Stepwise substitutions in a nanobody against a Lactococcus DUF1934 protein

The target is a DUF1934 domain-containing protein from Lactococcus.

Target sequence: MIIRNRIIIDGQEEFIRETFDGEVKKLGSKIALYYKNAEEEKVLIKFDEKELSMTRYAEKPVVMRFHKEMSTHTIYEGLGRLEIVTDGFHMDEGLNHVKLKYRLSQNDIPIGEYRMRIDWKRS

Starting nanobody (numbered sequentially, without an antibody scheme): QVQLVETGGGLVQAGGSLRLSCATSGFTLRVRISGWYRQAPGKERELVASISPIGRTNYADSVKGRFTISRDNAKNTISLEMNSLKPDDTAVYYCNIGYIGPDQGSNWGQGTQVTVSS

Predicted complex (target, then binder):
């Protein structure tokens, strides 16, 4: 499983590429991806054609949710509440990828622009 | 892999100063929220200071005006300047690199002990 992020903050770009040993399951209309992060915490990514959630199972679950048609928010430890606007959302189950484009802000102040792509394999 | 190494802890008398440093590798700091946390014996870990990717800082009320967080993107370091130290500041101090977006969990160093004697 490969996660790619393109991040633009203050007009500067960063590309982050990570590879994980993950599992894929289909749960009705949703796809679920399971892996362990670098901290050995379980991570669950669930998505369909209109929303994606990423849950990190620390002592308490930490959830980040993206929705094609409405803004969402997340609580970042140390920064507080961040607003998420998802500007692009494309799922291709046949090609085993999902792509998001979103923006983060705090109190109406822009933080950055993000493009994320997740690629997985089926056995 | 991400690596975080804290330095600069030690024993200091009340009213003294220390500068903590966190060397990071495997990250680009300019795109991450970064922070310092502390944990005293028998207490929960608490935020001390944070700095956002755009340079916004946040401080615990107990350290405002005494502590200053800074980030050096060229050196991939996060620093905490601690002035007017009090015995209540005694704790293990942890560097933390949080995530922006869904691609990473929290990353913590092993911590550095700060002890403030009266």
């Amino acid at each position: 499983m490969i996660i790619r992020n393109r991040i633009i903050i203050d007009g500067q770009e960063e590309f982050i590429r990570e590879t994980f040993d993950g599992e894929v399951k289909k749960l009705g209309s949703k796809i679920a991806l399971y892996y362990k992060n670098a901290e050995e915490e379980k991570v669950l990514i669930k998505f369909d054609e209109k929303e994606l959630s990423m849950t990190r199972y620390a002592e308490k679950p930490v959830v980040m949710r993206f929705h094609k048609e409405m803004s969402t928010h997340t609580i970042y430890e140390g920064l507080g509440r961040l607003e998420i606007v998802t500007d692009g959302f494309h799922m291709d189950e046949g090609l085993n990828h999902v792509k998001l484009k979103y923006r983060l802000s705090q109190n109406d102040i822009p933080i950055g622009e993000y493009r994320m792509r997740i690629d997985w394999k089926r056995s | 892999q991400v690596q975080l190494v804290e330095t600069g802890g030690g024993l200091v008398q009340a009213g003294g100063s220390l500068r903590l440093s966190c060397a990071t590798s495997g990250f680009t700091l300019r795109v991450r929220i970064s922070g310092w946390y502390r944990q005293a014996p028998g207490k929960e870990r608490e935020l001390v200071a944070s700095i956002s990717p755009i340079g916004r800082t946040n401080y615990a009320d107990s350290v405002k005006g005494r502590f200053t967080i800074s980030r050096d993107n060229a050196k991939n370091t996060i620093s905490l300047e601690m002035n007017s130290l009090k015995p209540d500041d005694t704790a293990v101090y942890y560097c933390n690199i949080g995530y922006i977006g869904p691609d990473q969990g929290s990353n913590w160093g092993q911590g550095t002990q700060v002890t403030v004697s009266s």

All structures here are predicted, and every effect on binding is a computed judgment of the modelled interface rather than a measurement.

Step 1, V31L/G101A/D103F, is expected to enhance affinity and becomes the parent sequence. In CDR3, D103 sat near the target's E18, a like charge, whereas F103 lies among hydrophobic target residues including M54, F66, Y102 and M116. A101 now meets the target's Y114, and in CDR1, L31 shifts from target I7 and I9 toward Q12 and E13. Trading repulsion for nonpolar contact is a plausible benefit, though the three substitutions cannot be separated.

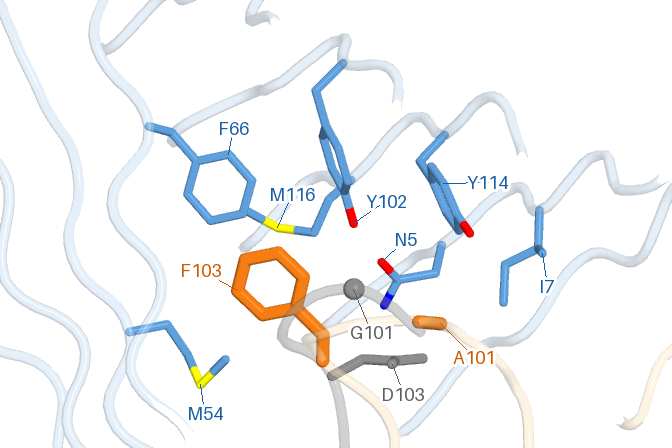
D103F and G101A near target M54, F66, Y102 and Y114, with old side chains gray, new ones orange and target residues blue. The close-ups each come from a single predicted structure, whose polar contacts are dashed; the description keeps to bonds found in a majority of the models.

Step 2, Y99D/Q104V, ranks far lower and is dropped. The binder's Y99 covered target I7, E14 and I16 and hydrogen-bonded to E14, while aspartate makes only a backbone hydrogen bond to target Y76. V104 still touches target I16 but gives up glutamine's hydrogen bond to E18. Either loss could matter, as could adding an acid near an acidic strand.

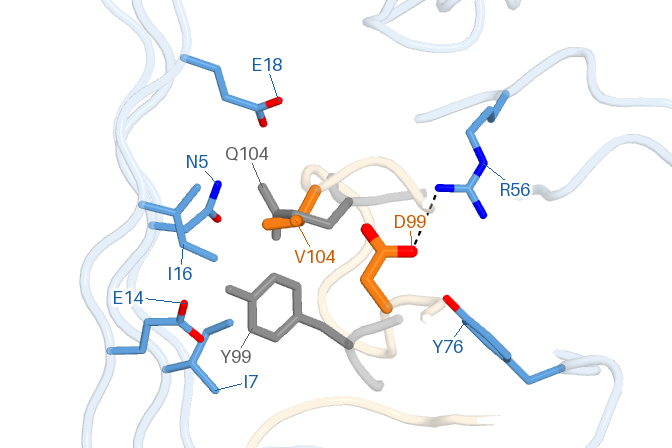
Y99D and Q104V with target I7, E14, I16, E18 and Y76.

Step 3, R32K in CDR1, is predicted to be beneficial and is kept. The arginine only grazed target E14, and the lysine has no consistent partner in this model, so local contacts do not explain the gain. Elsewhere, the binder's Y37 gains a hydrogen bond to the backbone of target G78.

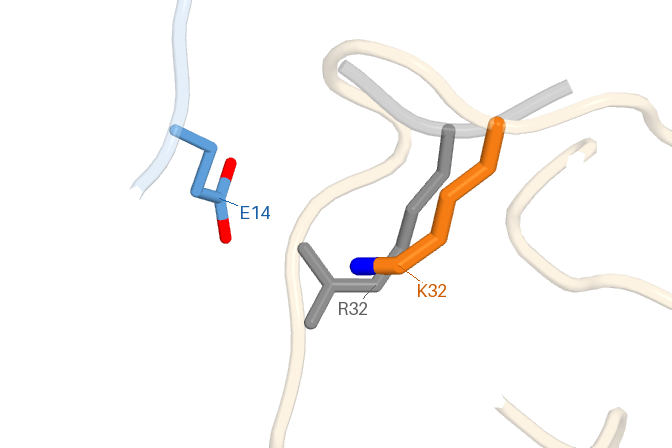
R32K beside target E14.

With step 4, T28N/Q104R, the modelled interface improves, and both substitutions carry forward. Q104 touched target I16 and hydrogen-bonded to E18. R104 forms salt bridges with target E18 and E39 and rests against the loop at A38. A cation suits this acidic patch and is the likelier contributor, since N28 only brushes target E14, although the binder's L31 also picks up target I7 and I9.

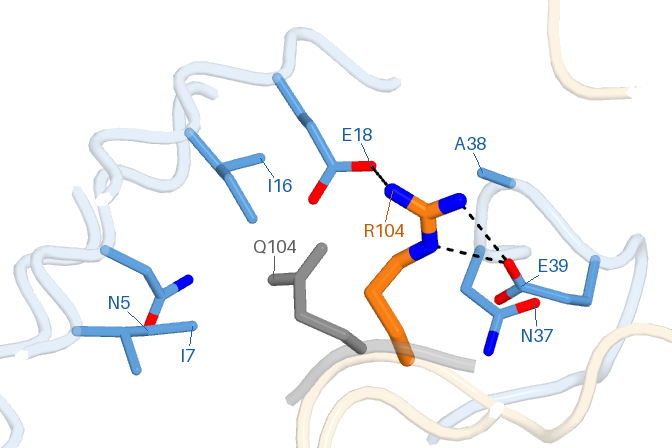
Q104R with target I16, E18, A38 and E39.

Step 5, R56S/A101W, is predicted to diminish binding, so the parent sequence stands. Binder position 56, in CDR2, has little target contact either way. W101 extends beyond alanine's partner, target Y114, to reach N5, I7 and I16, but the binder's L31 loses target I7 and its I33 loses target Y76. The large ring may win its contacts at CDR1's expense.

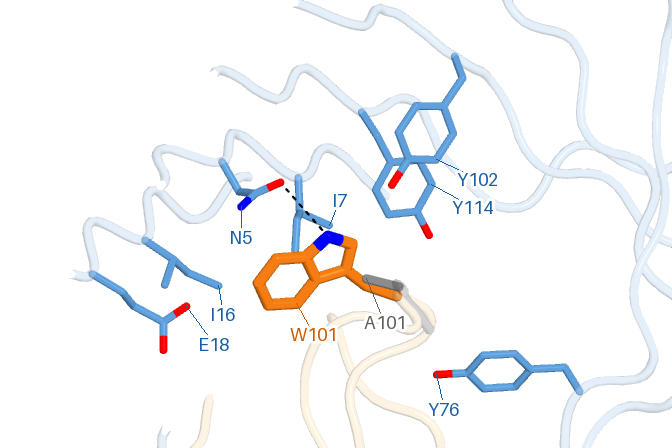
A101W among target N5, I7, I16 and Y114.

Step 6, G98R/N107L, is expected to reduce affinity sharply and is rejected. In CDR3, R98 adds a salt bridge to target E77 where glycine only skimmed Y76, but the binder's framework Y37 loses its own contact with E77. L107 stays against target E39 without the hydrogen bond that asparagine supplied. The new ion pair apparently cannot offset the disruption.

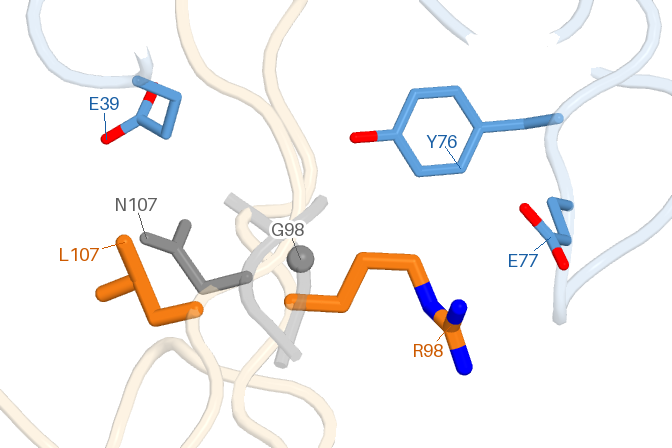
G98R and N107L with target E39, Y76 and E77.

Step 7, S106G, is predicted to be neutral, and serine stays. This CDR3 residue makes only glancing contact with target E39, R56 and E77, and glycine is similarly detached, which suggests the hydroxyl contributes little.

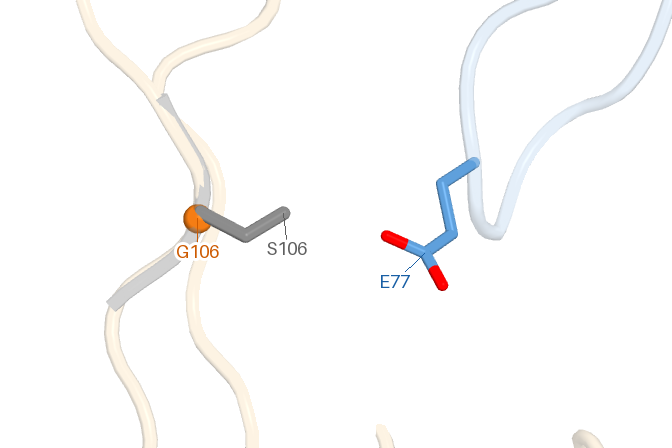
S106G near target E77.

Step 8, P102L, ranks lower and is not kept. The CDR3 proline nestled against target M54, M64, F66 and Y102, with a backbone hydrogen bond to target R56. Leucine lies against target N5, I7 and Y114 instead, and the binder's K32 loses a salt bridge to target E14 that is present in the parent sequence. Proline's compact, rigid ring probably holds the loop in a way that hydrophobicity alone cannot.

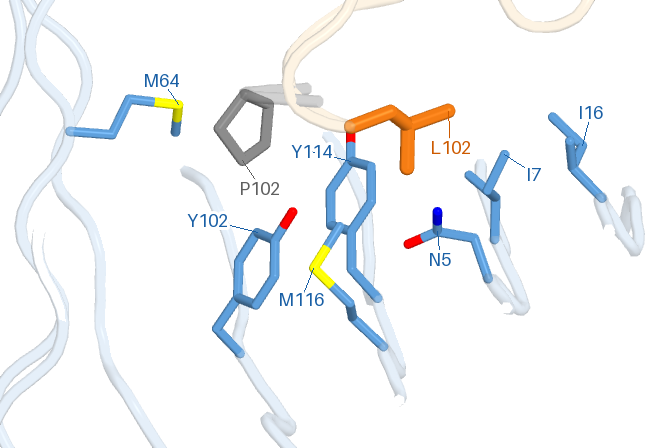
P102L with target N5, I7, M64, Y102 and Y114.

In step 9, R30S/G98R/A101V, the modelled interface deteriorates, leaving the parent sequence unchanged. S30 hydrogen-bonds to target Q12, which arginine leaned against, and R98 again pairs with target E77. V101 contacts target I7 in place of Y114, while the binder's L31 loses target I7 and E13. As with tryptophan, a larger residue at 101 may compete with L31, but neither was tested alone.

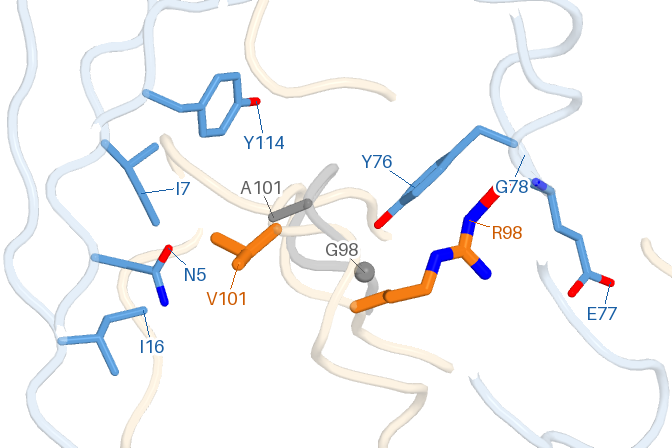
A101V and G98R with target I7, Y76, E77 and Y114.

Step 10, P53F/G105T, is predicted to be strongly deleterious and is discarded. In CDR2, P53 rested on target I9, whereas phenylalanine reaches I111. In CDR3, threonine exchanges glycine's backbone hydrogen bond to target E39 for contact with I16. CDR1 also sheds contacts, so the nanobody seems to shift, and either substitution could be responsible.

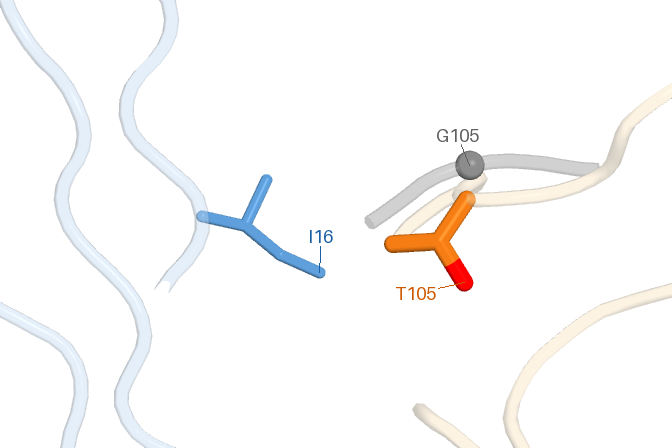
G105T beside target I16, with the old binder overlaid on the new pose.

Step 11, I100F/F103W, ranks much lower and is set aside. F100 keeps isoleucine's backbone hydrogen bonds to target Y76 and Y114 and spreads from L79 onto target L82, L104 and I111. W103 loses target I16 but gains Y114 and M116. Meanwhile the binder's L31 leaves target I7, and its N107 stops hydrogen-bonding to target E39. The extra bulk may disturb the surrounding fit.

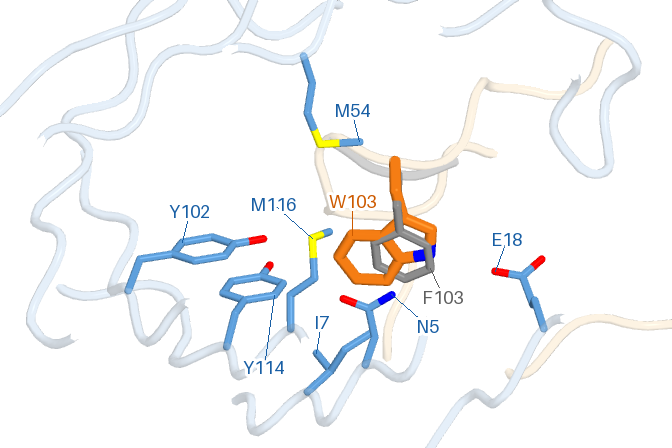
F103W among target N5, I7, M54, Y114 and M116.

Step 12, G105R, is expected to reduce affinity, so glycine remains. Arginine gains a salt bridge to target E18, already a partner of the binder's R104, but loses the backbone hydrogen bond to target E39. Threonine lost that bond too, suggesting that it depends on a loop shape that favors glycine.

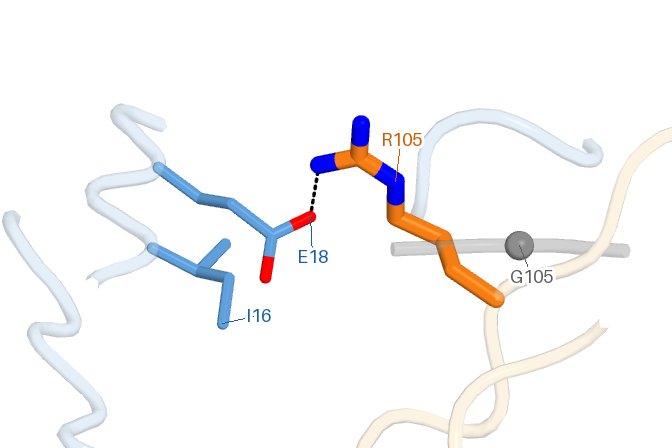
G105R with target I16 and E18, with the old binder superimposed on the new pose.

Step 13, G105K/S106H, is predicted to diminish binding and is not adopted. Lysine lies against target I16, and once again the backbone bond to target E39 disappears. H106, like serine, hardly engages the target, which points tentatively to position 105.

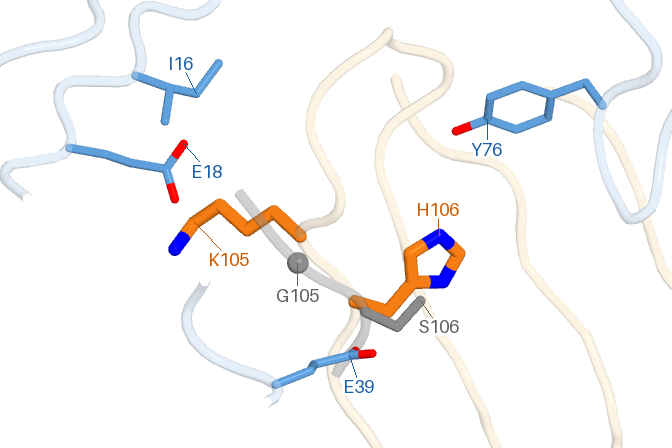
G105K and S106H with target I16, E18, E39 and Y76, with the old binder laid over the new pose.

With step 14, G98S/I100P/R104Y, the modelled interface deteriorates badly, and none is retained. S98 finds no steady partner. P100, which has no amide hydrogen, loses the backbone bond to target Y76 and moves from L79 to I111. Y104 hydrogen-bonds to target N5 and touches I16 and E18, but cannot replace arginine's salt bridges. Both of these losses look costly.

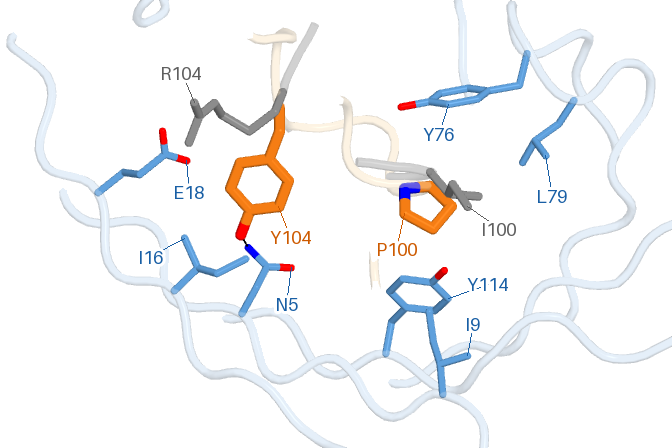
R104Y and I100P with target N5, I16, E18, Y76, L79 and Y114.

Step 15, F103M/N107Q, is predicted to boost binding and gives the new parent sequence. By this point F103 sits against target N5, I7, I16 and M54. Methionine keeps all but I7 and adds a backbone hydrogen bond to target N37, while Q107 preserves the hydrogen bond to target E39. A flexible hydrophobe may fit more easily than a ring, though the longer amide could also contribute.

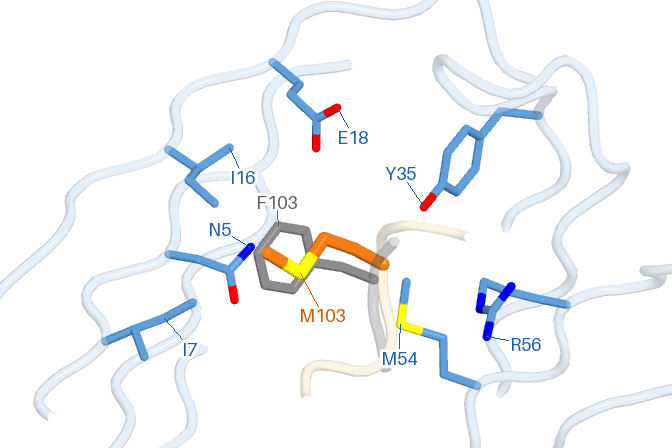
F103M among target N5, I7, I16, Y35 and M54.

Step 16, R30K/I100T/Q107N, is expected to reduce affinity greatly and is dropped. K30 touches target Q12 as arginine did. T100 engages target Y114 but loses L79 and the backbone bond to Y76, and N107 now scarcely reaches target E39. The binder's M103 also slips off target N5 and I16. A small polar residue probably suits the nonpolar surroundings of position 100 poorly, but its effect is not isolated.

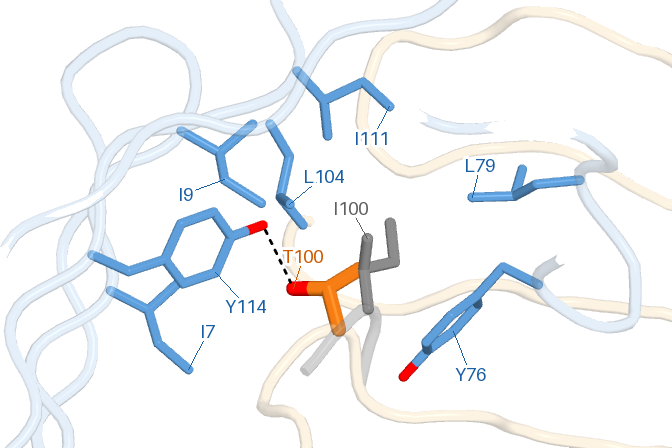
I100T with target Y76, L79, L104, I111 and Y114.

Step 17, I100M/S106N, ranks far below the parent sequence, which stays. Methionine still touches target L79 and adds I111, but loses the backbone bond to Y114, and the neighboring binder residue Y99 loses its backbone bond to target Y76. N106 gains a hydrogen bond to target E77. Isoleucine's particular shape may help align this stretch of backbone.

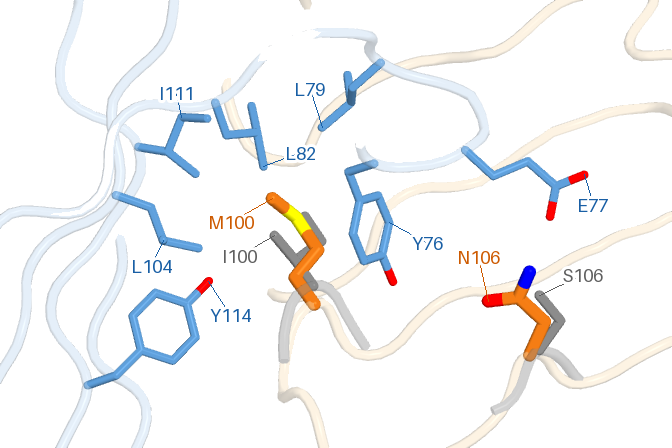
I100M and S106N with target Y76, E77, L79, I111 and Y114.

Step 18, G98Y, is predicted to be highly deleterious and is rejected. Tyrosine presses on target Y76, which glycine only skimmed, and hydrogen-bonds to target R56. However, the binder's Y99 loses its backbone bond to Y76, and its L31 and I33 lose target I7 and G78, respectively. With arginine and serine also appearing in lower-ranked designs, glycine seems useful here for its small size or backbone freedom.

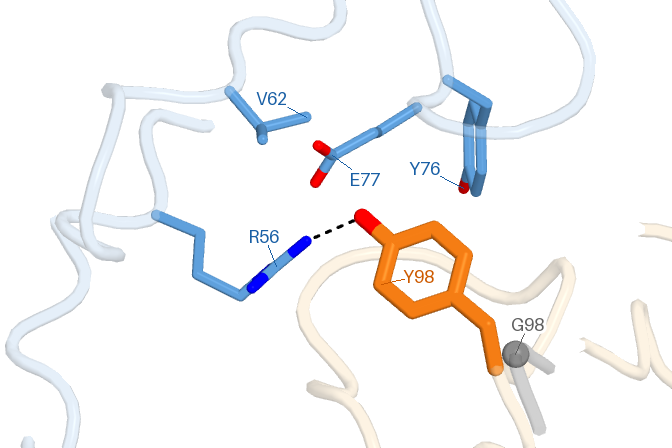
G98Y with target R56, V62, Y76 and E77.

The best design comes from step 15, carries T28N/V31L/R32K/G101A/D103M/Q104R/N107Q, and ranks far higher than the start, with a confidently predicted interface.

Final sequence: QVQLVETGGGLVQAGGSLRLSCATSGFNLRLKISGWYRQAPGKERELVASISPIGRTNYADSVKGRFTISRDNAKNTISLEMNSLKPDDTAVYYCNIGYIAPMRGSQWGQGTQVTVSS

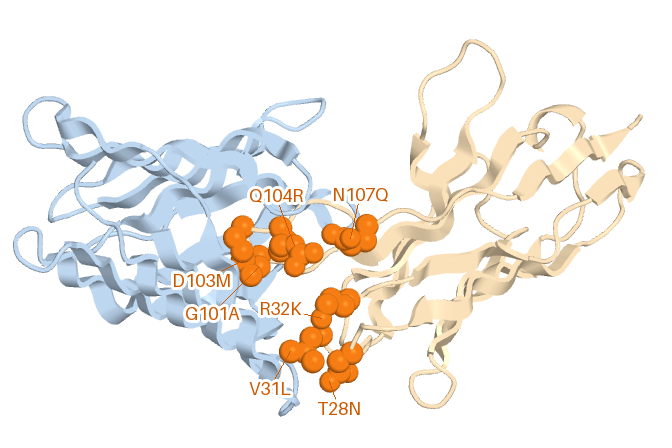
The whole final complex, with the target pale blue, the binder pale orange and side chains that differ from the start as orange spheres.

The predictions favor a CDR3 that matches both the hydrophobic face of the target's strands and the acids beside it. On the nonpolar side, that means Y99 against target I16, I100 against target L79, a small alanine at 101, P102 against target M54 and M64, and a hydrophobe such as methionine at 103. On the acidic side, it means R104 bridging target E18 and E39, and an amide at 107 that hydrogen-bonds to E39. The loop's backbone bonds to target N37, E39, R56, Y76 and Y114 also appear worth preserving.

Outside CDR3, the favored design sets nonpolar L31 on target I7 and I9, I33 on target Y76, G78 and L79, and P53 on target I9. Its K32 pairs with target E14, its Y37 rests on target E77, and its S50 hydrogen-bonds to the backbone of target G78.

The predictions disfavor replacing the binder's G98, P102 or G105. On weaker evidence from combined substitutions, they also disfavor changing I100, enlarging A101, or placing an acid at 99 or 103. Larger side chains often add local contacts while others vanish, especially that of the binder's L31 with target I7, so the models favor substitutions that leave CDR1 and CDR3 seated together.